Engineer: The target is an ester cyclase from Haloprofundus: MTEMERQFRRIADDAWSKGDYSVLDETLADEYVSTHYQLEQSFRGIDEYRALIESYREAMPDLTVHIDELVVAGDCVTCRYRVTGTHEGTLRVRGMEIPPTGKSVETPGISIVRFDGDRCTEEYNSPHALGMMEQLGVIPGRADEMGEASA

The starting minibinder has 89 residues: PSVAEQLEASKELLKAARAYQAAKTDPSKLPAAKKAYKKAVKKYAKLSDNVAIAFAKQLLKKLDEEDDPYVYRLLMYILRGLVRELEEQ

The predicted pose of the binder on its target:
């Protein structure tokens, strides 16, 4: 396992899936920027990225990131993942609040992360955020066409 | 909310919001479009909440605070989906 792959897995497993945010000081550059396309938001610096994780874990204390595919090429790691969780707390998105629905979600996504040495400097992330909101019943849609696991 | 109430309010708001957005570059249409939009918003605000209606109301509040194109597109997405689903009932 390359050092870049190890650092990426620490972010997913320890920070996102377990809430151990201390790993972010060891895995992210100070000027780190994560850009989320479906929400059209960027999170700049370690503090903002930690707050993003904290917000999702407050809403879904059992939140887990599942890495389905990971490819290392040059100074980049690309990842196809799924986020699962149960919506038991208030979810905050773009300054809006969604009270707990009790529903479980499975949200696929793709991420490209660029490294400088062993630290992430940029992430271009495409989680299916609208699909998650459809699974929660917050917006009407066809989430079962996009996000449901096949039997 | 009743299917008829939600459908009527959602259609009126969708139409008025599109007209208001389009009128922002046409001063002759802007006053009437804004008035129709505010009327549609007031009608929508009277609907009993469910999760989707409550969220749409938050989007309307955000648009009143700031002209955010992302929030507008999300509102249109929700309203189109609501109209489509309710018409199929």
């Amino acid at each position: 396992m390359t050092e870049m792959e190890r650092q990426f897995r620490r972010i997913a497993d320890d920070a996102w899936s377990k809430g151990d945010y201390s790993v972010l000081d060891e895995t992210l550059a100070d000027e780190y920027v994560s850009t989320h396309y479906q929400l059209e938001q960027s999170f700049r610096g370690i503090d903002e990225y930690r707050a993003l994780i904290e917000s999702y874990r407050e809403a879904m204390p059992d939140l887990t990131v599942h890495i389905d595919e990971l490819v290392v090429a040059g100074d980049c790691v690309t990842c196809r993942y799924r986020v699962t969780g149960t919506h038991e707390g208030t979810l905050r998105v773009r300054g809006m609040e969604i009270p707990p629905t009790g529903k479980s979600v499975e949200t696929p996504g793709i991420s490209i992360v660029r490294f400088d040495g062993d630290r992430c400097t940029e992430e271009y992330n495409s989680p299916h955020a609208l699909g998650m909101m459809e699974q929660l019943g917050v917006i009407p849609g066809r989430a079962d066409e996009m996000g449901e696991a096949s039997a | 909310p009743s299917v008829a109430e939600q459908l009527e309010a959602s259609k009126e708001l969708l139409k008025a919001a599109r007209a208001y957005q389009a009128a922002k570059t046409d001063p002759s249409k802007l006053p009437a479009a804004k008035k129709a939009y505010k009327k549609a918003v007031k009608k929508y605000a009277k609907l009993s909440d469910n999760v989707a209606i409550a969220f749409a109301k938050q989007l309307l509040k955000k648009l009143d605070e700031e002209d955010d194109p992302y929030v507008y597109r999300l509102l249109m997405y929700i309203l189109r989906g609501l109209v489509r689903e309710l018409e199929e009932q």

Where do they meet?

Analyst: Binder helices 3 and 4 cover a largely hydrophobic patch formed by target loop residues M96, I98 and V138 to P140. Binder Y70 lies against target Q38 to E40, while binder D68 and R73 form salt bridges with target R94 and E40, respectively. All structures and outcomes here are computed, with no experiment behind them.

Engineer: Is binding stronger or weaker with F55W/Y77W in the binder?

Analyst: Far weaker, by prediction. F55 sits among target M96, I98, M133 and V138, and Y77 hydrogen-bonds to target E134. The tryptophans may be too bulky, but the mutant has no reliable pose to inspect.

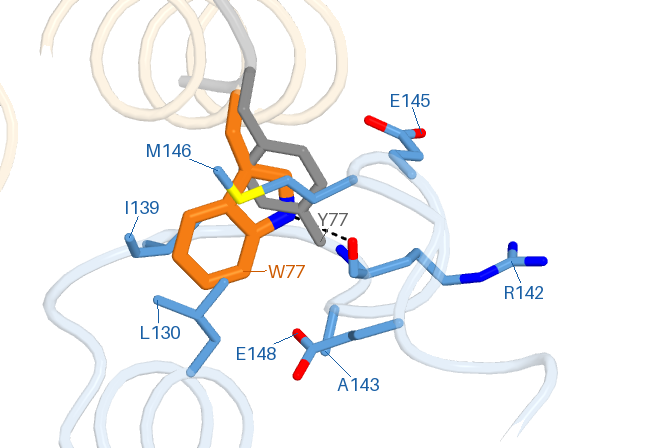
Y77W near target L130, I139 and M146, with the old side chain gray, the new one orange and target residues blue. The close-ups each come from a single predicted structure, whose polar contacts are dashed; some don't hold up in repeat predictions, and the text doesn't count them.

Engineer: What would you anticipate from F55D/R73Y/L82M?

Analyst: A steep predicted decline, with no dependable binding arrangement. Putting charge in F55's hydrophobic site and removing R73's salt bridge are both plausible causes. L82M also alters a contact with target P140.

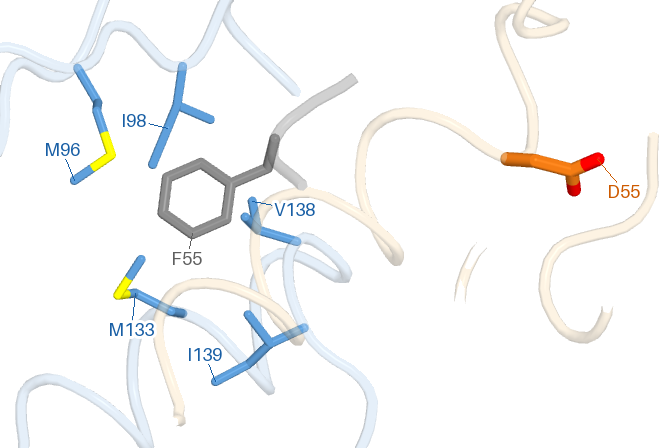
F55D overlaid on the earlier pose, beside target M96, I98 and V138.

Engineer: Does R73K/I78Y hold the target more firmly?

Analyst: No, far less firmly in the predictions, which cannot place it confidently. Lysine keeps the charge that pairs with target E40 but has less reach, and tyrosine may crowd target I139, where I78 rests.

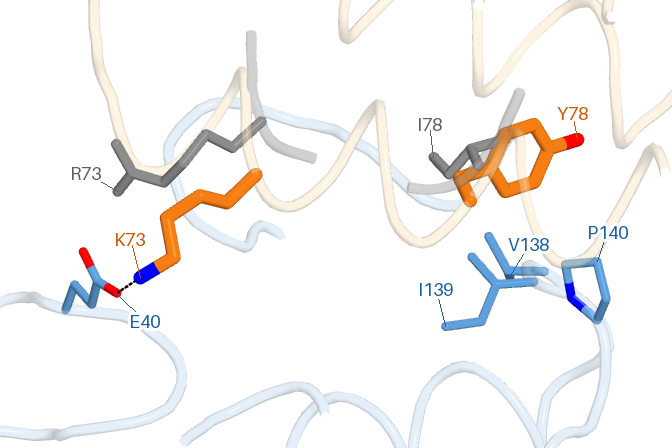
R73K/I78Y with target E40 and I139.

Engineer: Stronger or weaker for Y70W?

Analyst: Stronger, as modelled, so it becomes the baseline. Tryptophan keeps the hydrogen bond to the target's Q38 backbone and its packing against L39, E40 and R94, and now reaches M96. The larger ring probably fills this site better. Binder A52 and L74 also gain contacts, though E85 leaves target P140.

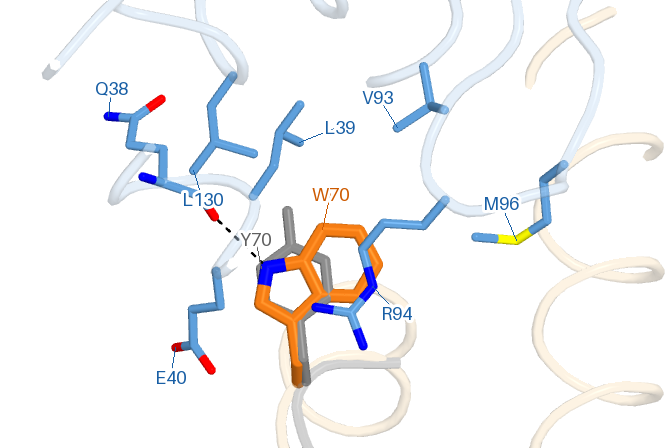
Y70W among target Q38, L39, R94 and M96.

Engineer: What should I expect from K62Y/G81I/E85Y?

Analyst: A computed decline. I81 presses against target P140, which glycine only grazes, but Y62 gives up lysine's packing against target M96, and Y85 hardly engages. Binder F55, W70 and L74 each lose a contact, suggesting a poorer overall fit.

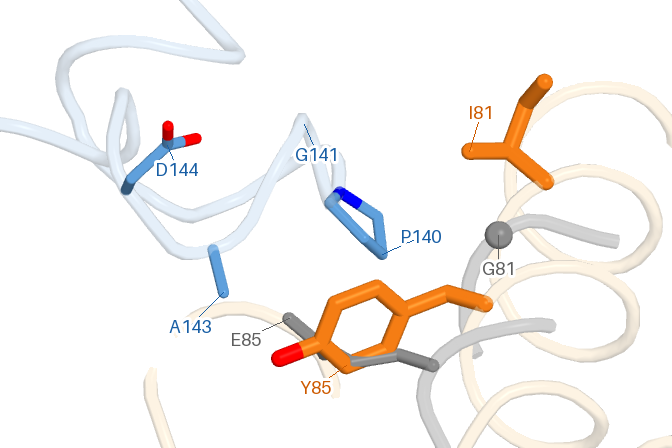
G81I/E85Y near target P140, G141 and D144.

Engineer: Is the target bound more firmly with S48P/L59A/E85V?

Analyst: Yes, the prediction is firmer, and all three mutations carry forward. V85 replaces a negative charge near target D144 with packing against P140 and G141, and binder R84 gains a hydrogen bond to the P140 backbone. P48 makes no lasting contact, A59 mostly withdraws from target M96, and some other packing is lost. E85V is thus the likeliest contributor, though it is not isolated.

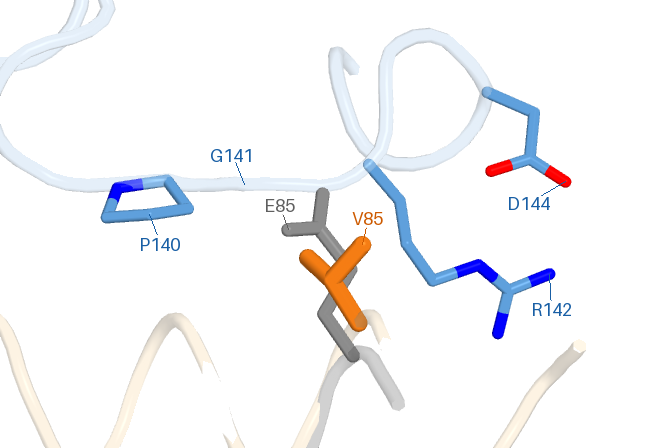
E85V beside target P140, G141 and D144.

Engineer: Which word fits W70D/I78F, stronger or weaker?

Analyst: Weaker, by a wide predicted margin. D70 forms a salt bridge with target R94 and F78 adds target I139, but the pose shifts, and tryptophan's hydrogen bond to target Q38 and most of its packing vanish. The new contacts apparently cannot compensate.

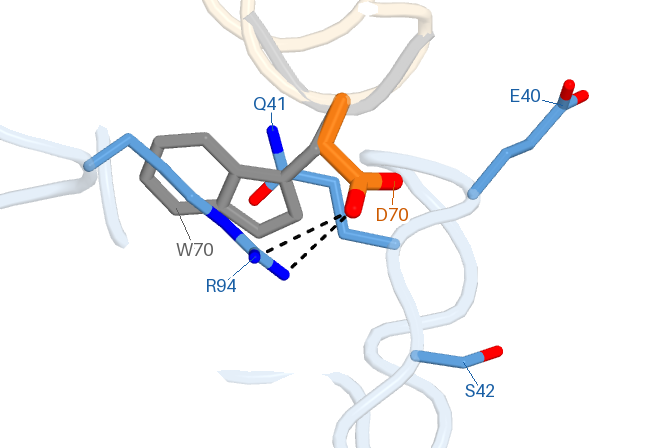
W70D near target E40, Q41 and R94, with the old binder overlaid on the new pose.

Engineer: What outcome do you anticipate for A52M/Q58I/L74F?

Analyst: A large decline in modelled binding. All three new side chains find hydrophobic partners, but the binder shifts. Q58's hydrogen bond to the target's E97 backbone goes, F55 loses target M96 and E97, and L82 loses target P140. The new packing seems to displace the old.

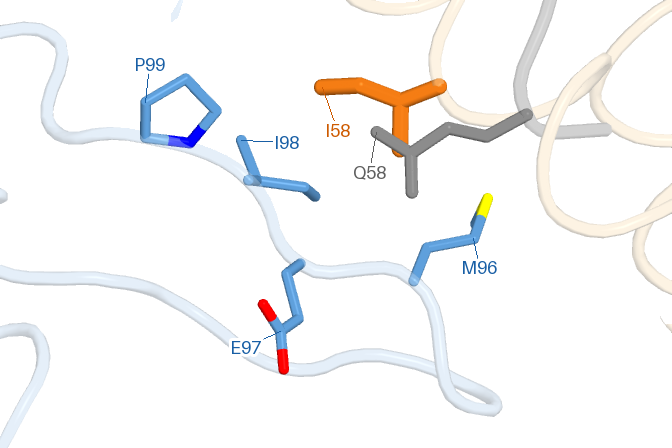
Q58I alongside target M96, E97 and P99.

Engineer: Does F55D alone give a firmer hold?

Analyst: No, a far looser one is predicted. Phenylalanine touches target M96, E97, I98 and V138, whereas aspartate keeps only V138. A short, charged side chain is probably costly to bury in this nonpolar patch.

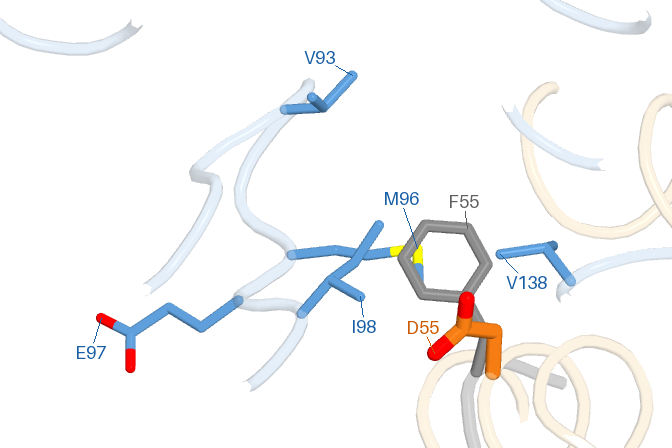
F55D facing target M96, I98 and V138.

Engineer: Is Q58D/A59E/K62L stronger or weaker?

Analyst: Much weaker in the computation, with no trustworthy pose. Q58 and K62 both lean on target M96, which A59 only brushes. Two new acids may suit neither that methionine nor the neighboring E97.

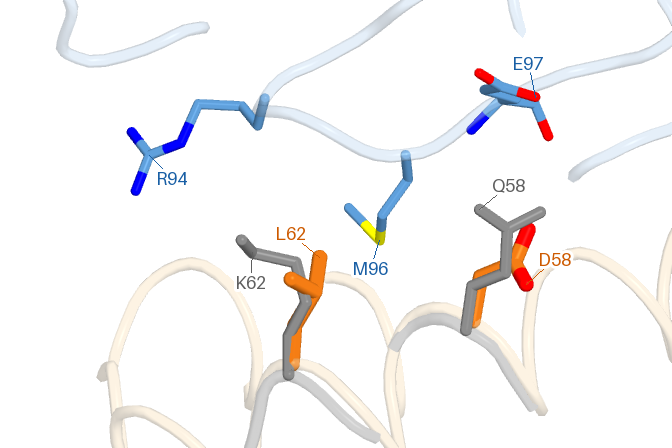
Q58D/K62L overlaid on the earlier pose, near target R94, M96 and E97.

Engineer: What would D68W/I78M do to binding?

Analyst: The expected result is a sharp decline. M78 adds target I139 to its V138 contact, but W68 drops the salt bridge to target R94 and finds no stable partner. Binder D67 takes over that bridge, so lost contacts at binder A52, F55 and R84 may matter too.

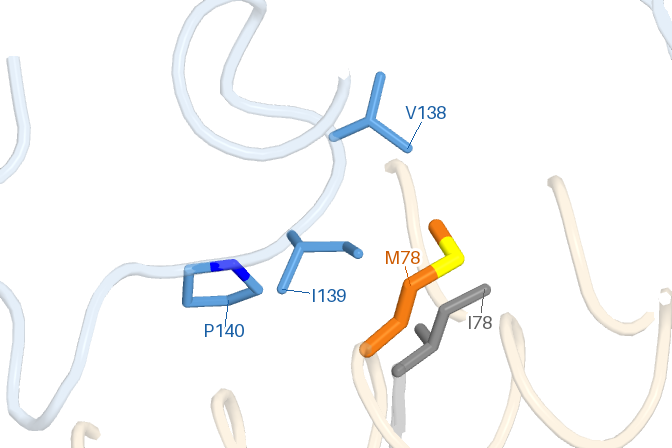
I78M against target V138, I139 and P140.

Engineer: Does I78V/L82V bind more firmly than the baseline?

Analyst: Yes, more firmly by prediction, making it the new baseline. V78 still meets target V138 and V82 still meets target P140, while F55 loses target E97. Smaller side chains may seat more easily against this loop, but the contacts don't explain the gain.

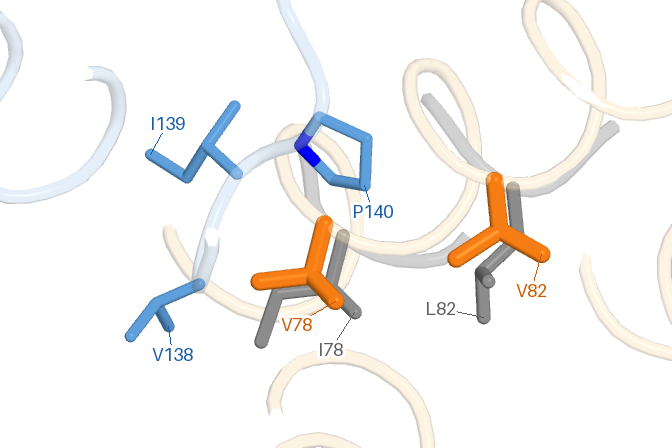
I78V/L82V beside target V138 to P140.

Engineer: Stronger or weaker with Q58K?

Analyst: Neither; predicted binding is about equal, so Q58 stays. Lysine trades the target M96 contact and E97 backbone hydrogen bond for packing against E97, while binder V51 gains target T101 and V138. That hydrogen bond appears replaceable.

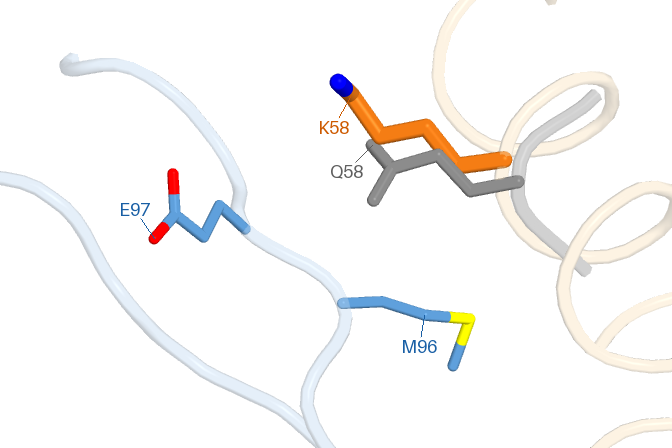
Q58K with target M96 and E97.

Engineer: How would you expect A52I/Q58W to fare?

Analyst: A major predicted decline, and no convincing pose. A52 sits against target P140 and Q58 against target M96, so either enlargement could prevent a close fit.

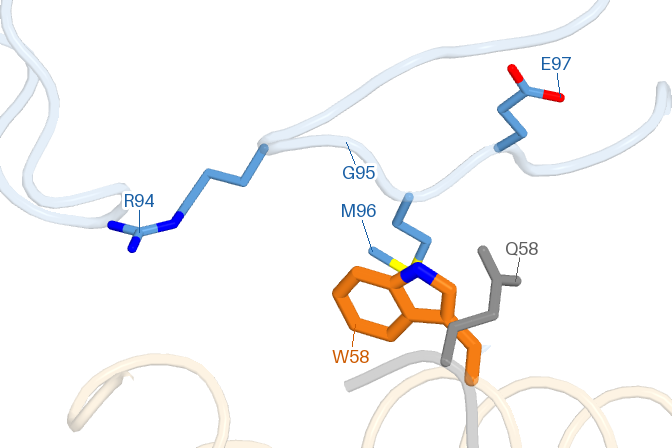
Q58W near target R94 to E97.

Engineer: Would D68W/W70F tighten the hold?

Analyst: No, the modelled hold is looser. W68 again forfeits the bridge to target R94. F70 retains target L39, E40 and R94 but loses V93, and it lacks the ring NH to bond with the Q38 backbone. Either mutation could be responsible.

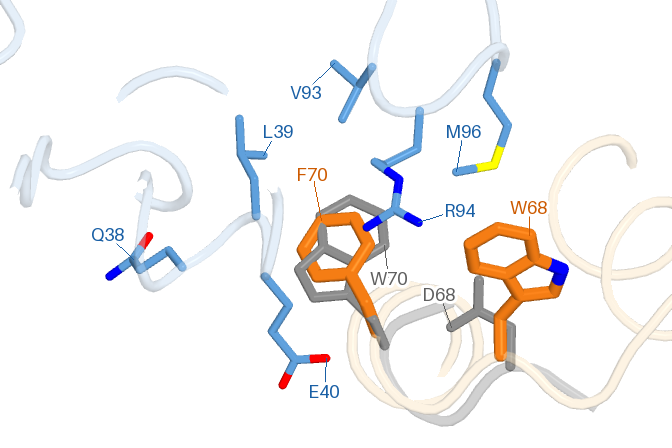
D68W/W70F around target Q38, V93 and R94.

Engineer: Does V51P/E88N come out stronger or weaker?

Analyst: Weaker, as computed. Proline nearly loses valine's contact with target G137 and may disturb helix 3. Position 88 has no persistent contact either way. Binder Y77 gains target R142, but V78 loses target V138 and V85 loses target M146.

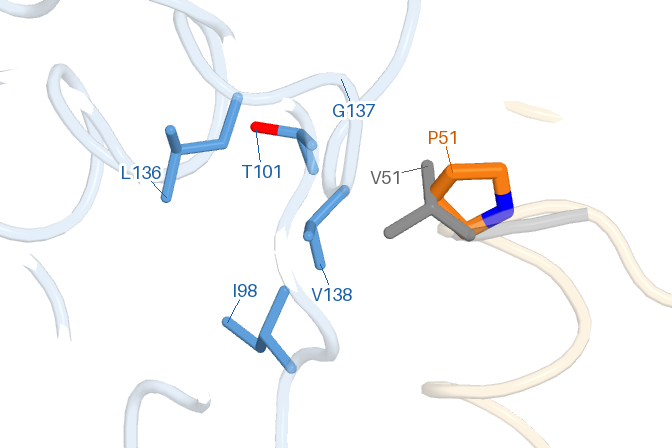
V51P near target T101, G137 and V138.

Engineer: What do you anticipate for G81V?

Analyst: A large predicted decline. Valine meets target I139 and P140, where glycine only skims P140, but binder V78 loses target V138 and K62 loses target M96. Glycine probably leaves room for the loop to approach, which also fits the decline of the mutant containing G81I.

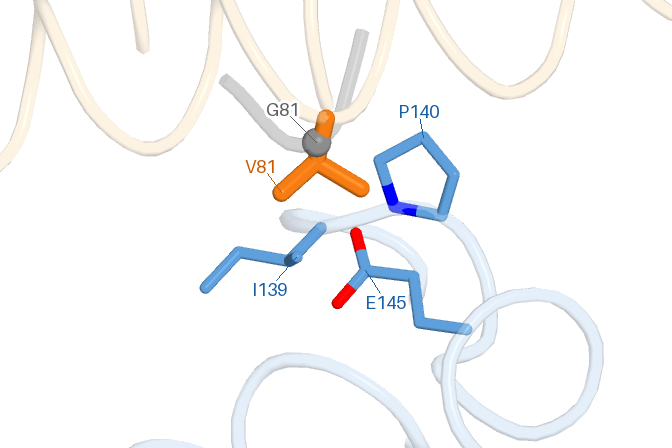
G81V beside target I139 and P140.

Engineer: Which design is best overall?

Analyst: The one carrying S48P/L59A/Y70W/I78V/L82V/E85V, which has a confidently modelled interface and is predicted to bind far better than the start: PSVAEQLEASKELLKAARAYQAAKTDPSKLPAAKKAYKKAVKKYAKLPDNVAIAFAKQALKKLDEEDDPWVYRLLMYVLRGVVRVLEEQ

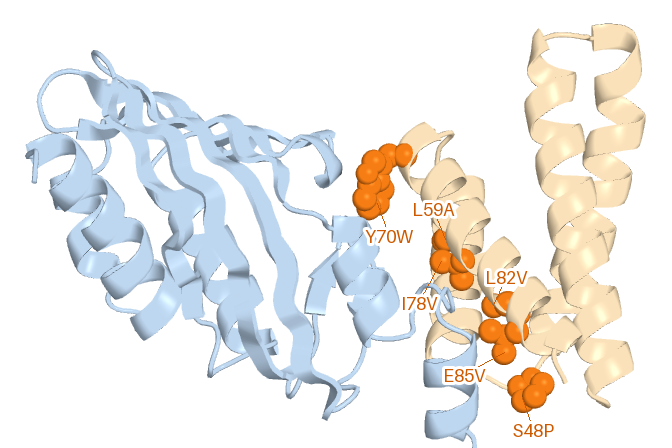
The final complex, with the target pale blue, the binder pale orange and side chains that differ from the start as orange spheres.

Engineer: So what does this target want from a binder?

Analyst: The predictions favor two aromatic anchors: F55 against target M96, I98 and V138, and W70 against target L39, E40, V93 and R94, with a hydrogen bond to the Q38 backbone. They also favor keeping acidic D68 opposite target R94 and basic R73 opposite target E40, though neither is changed alone.

Along the target's V138 to G141 loop, they favor compact, uncharged binder residues: alanine at 52, valine at 78, 82 and 85, and glycine at 81. Position 58 accepts glutamine or lysine, both long and polar-tipped. They disfavor aspartate at the anchors, extra acids near target E97 and added bulk against the loops, although much of that evidence comes from combined mutations.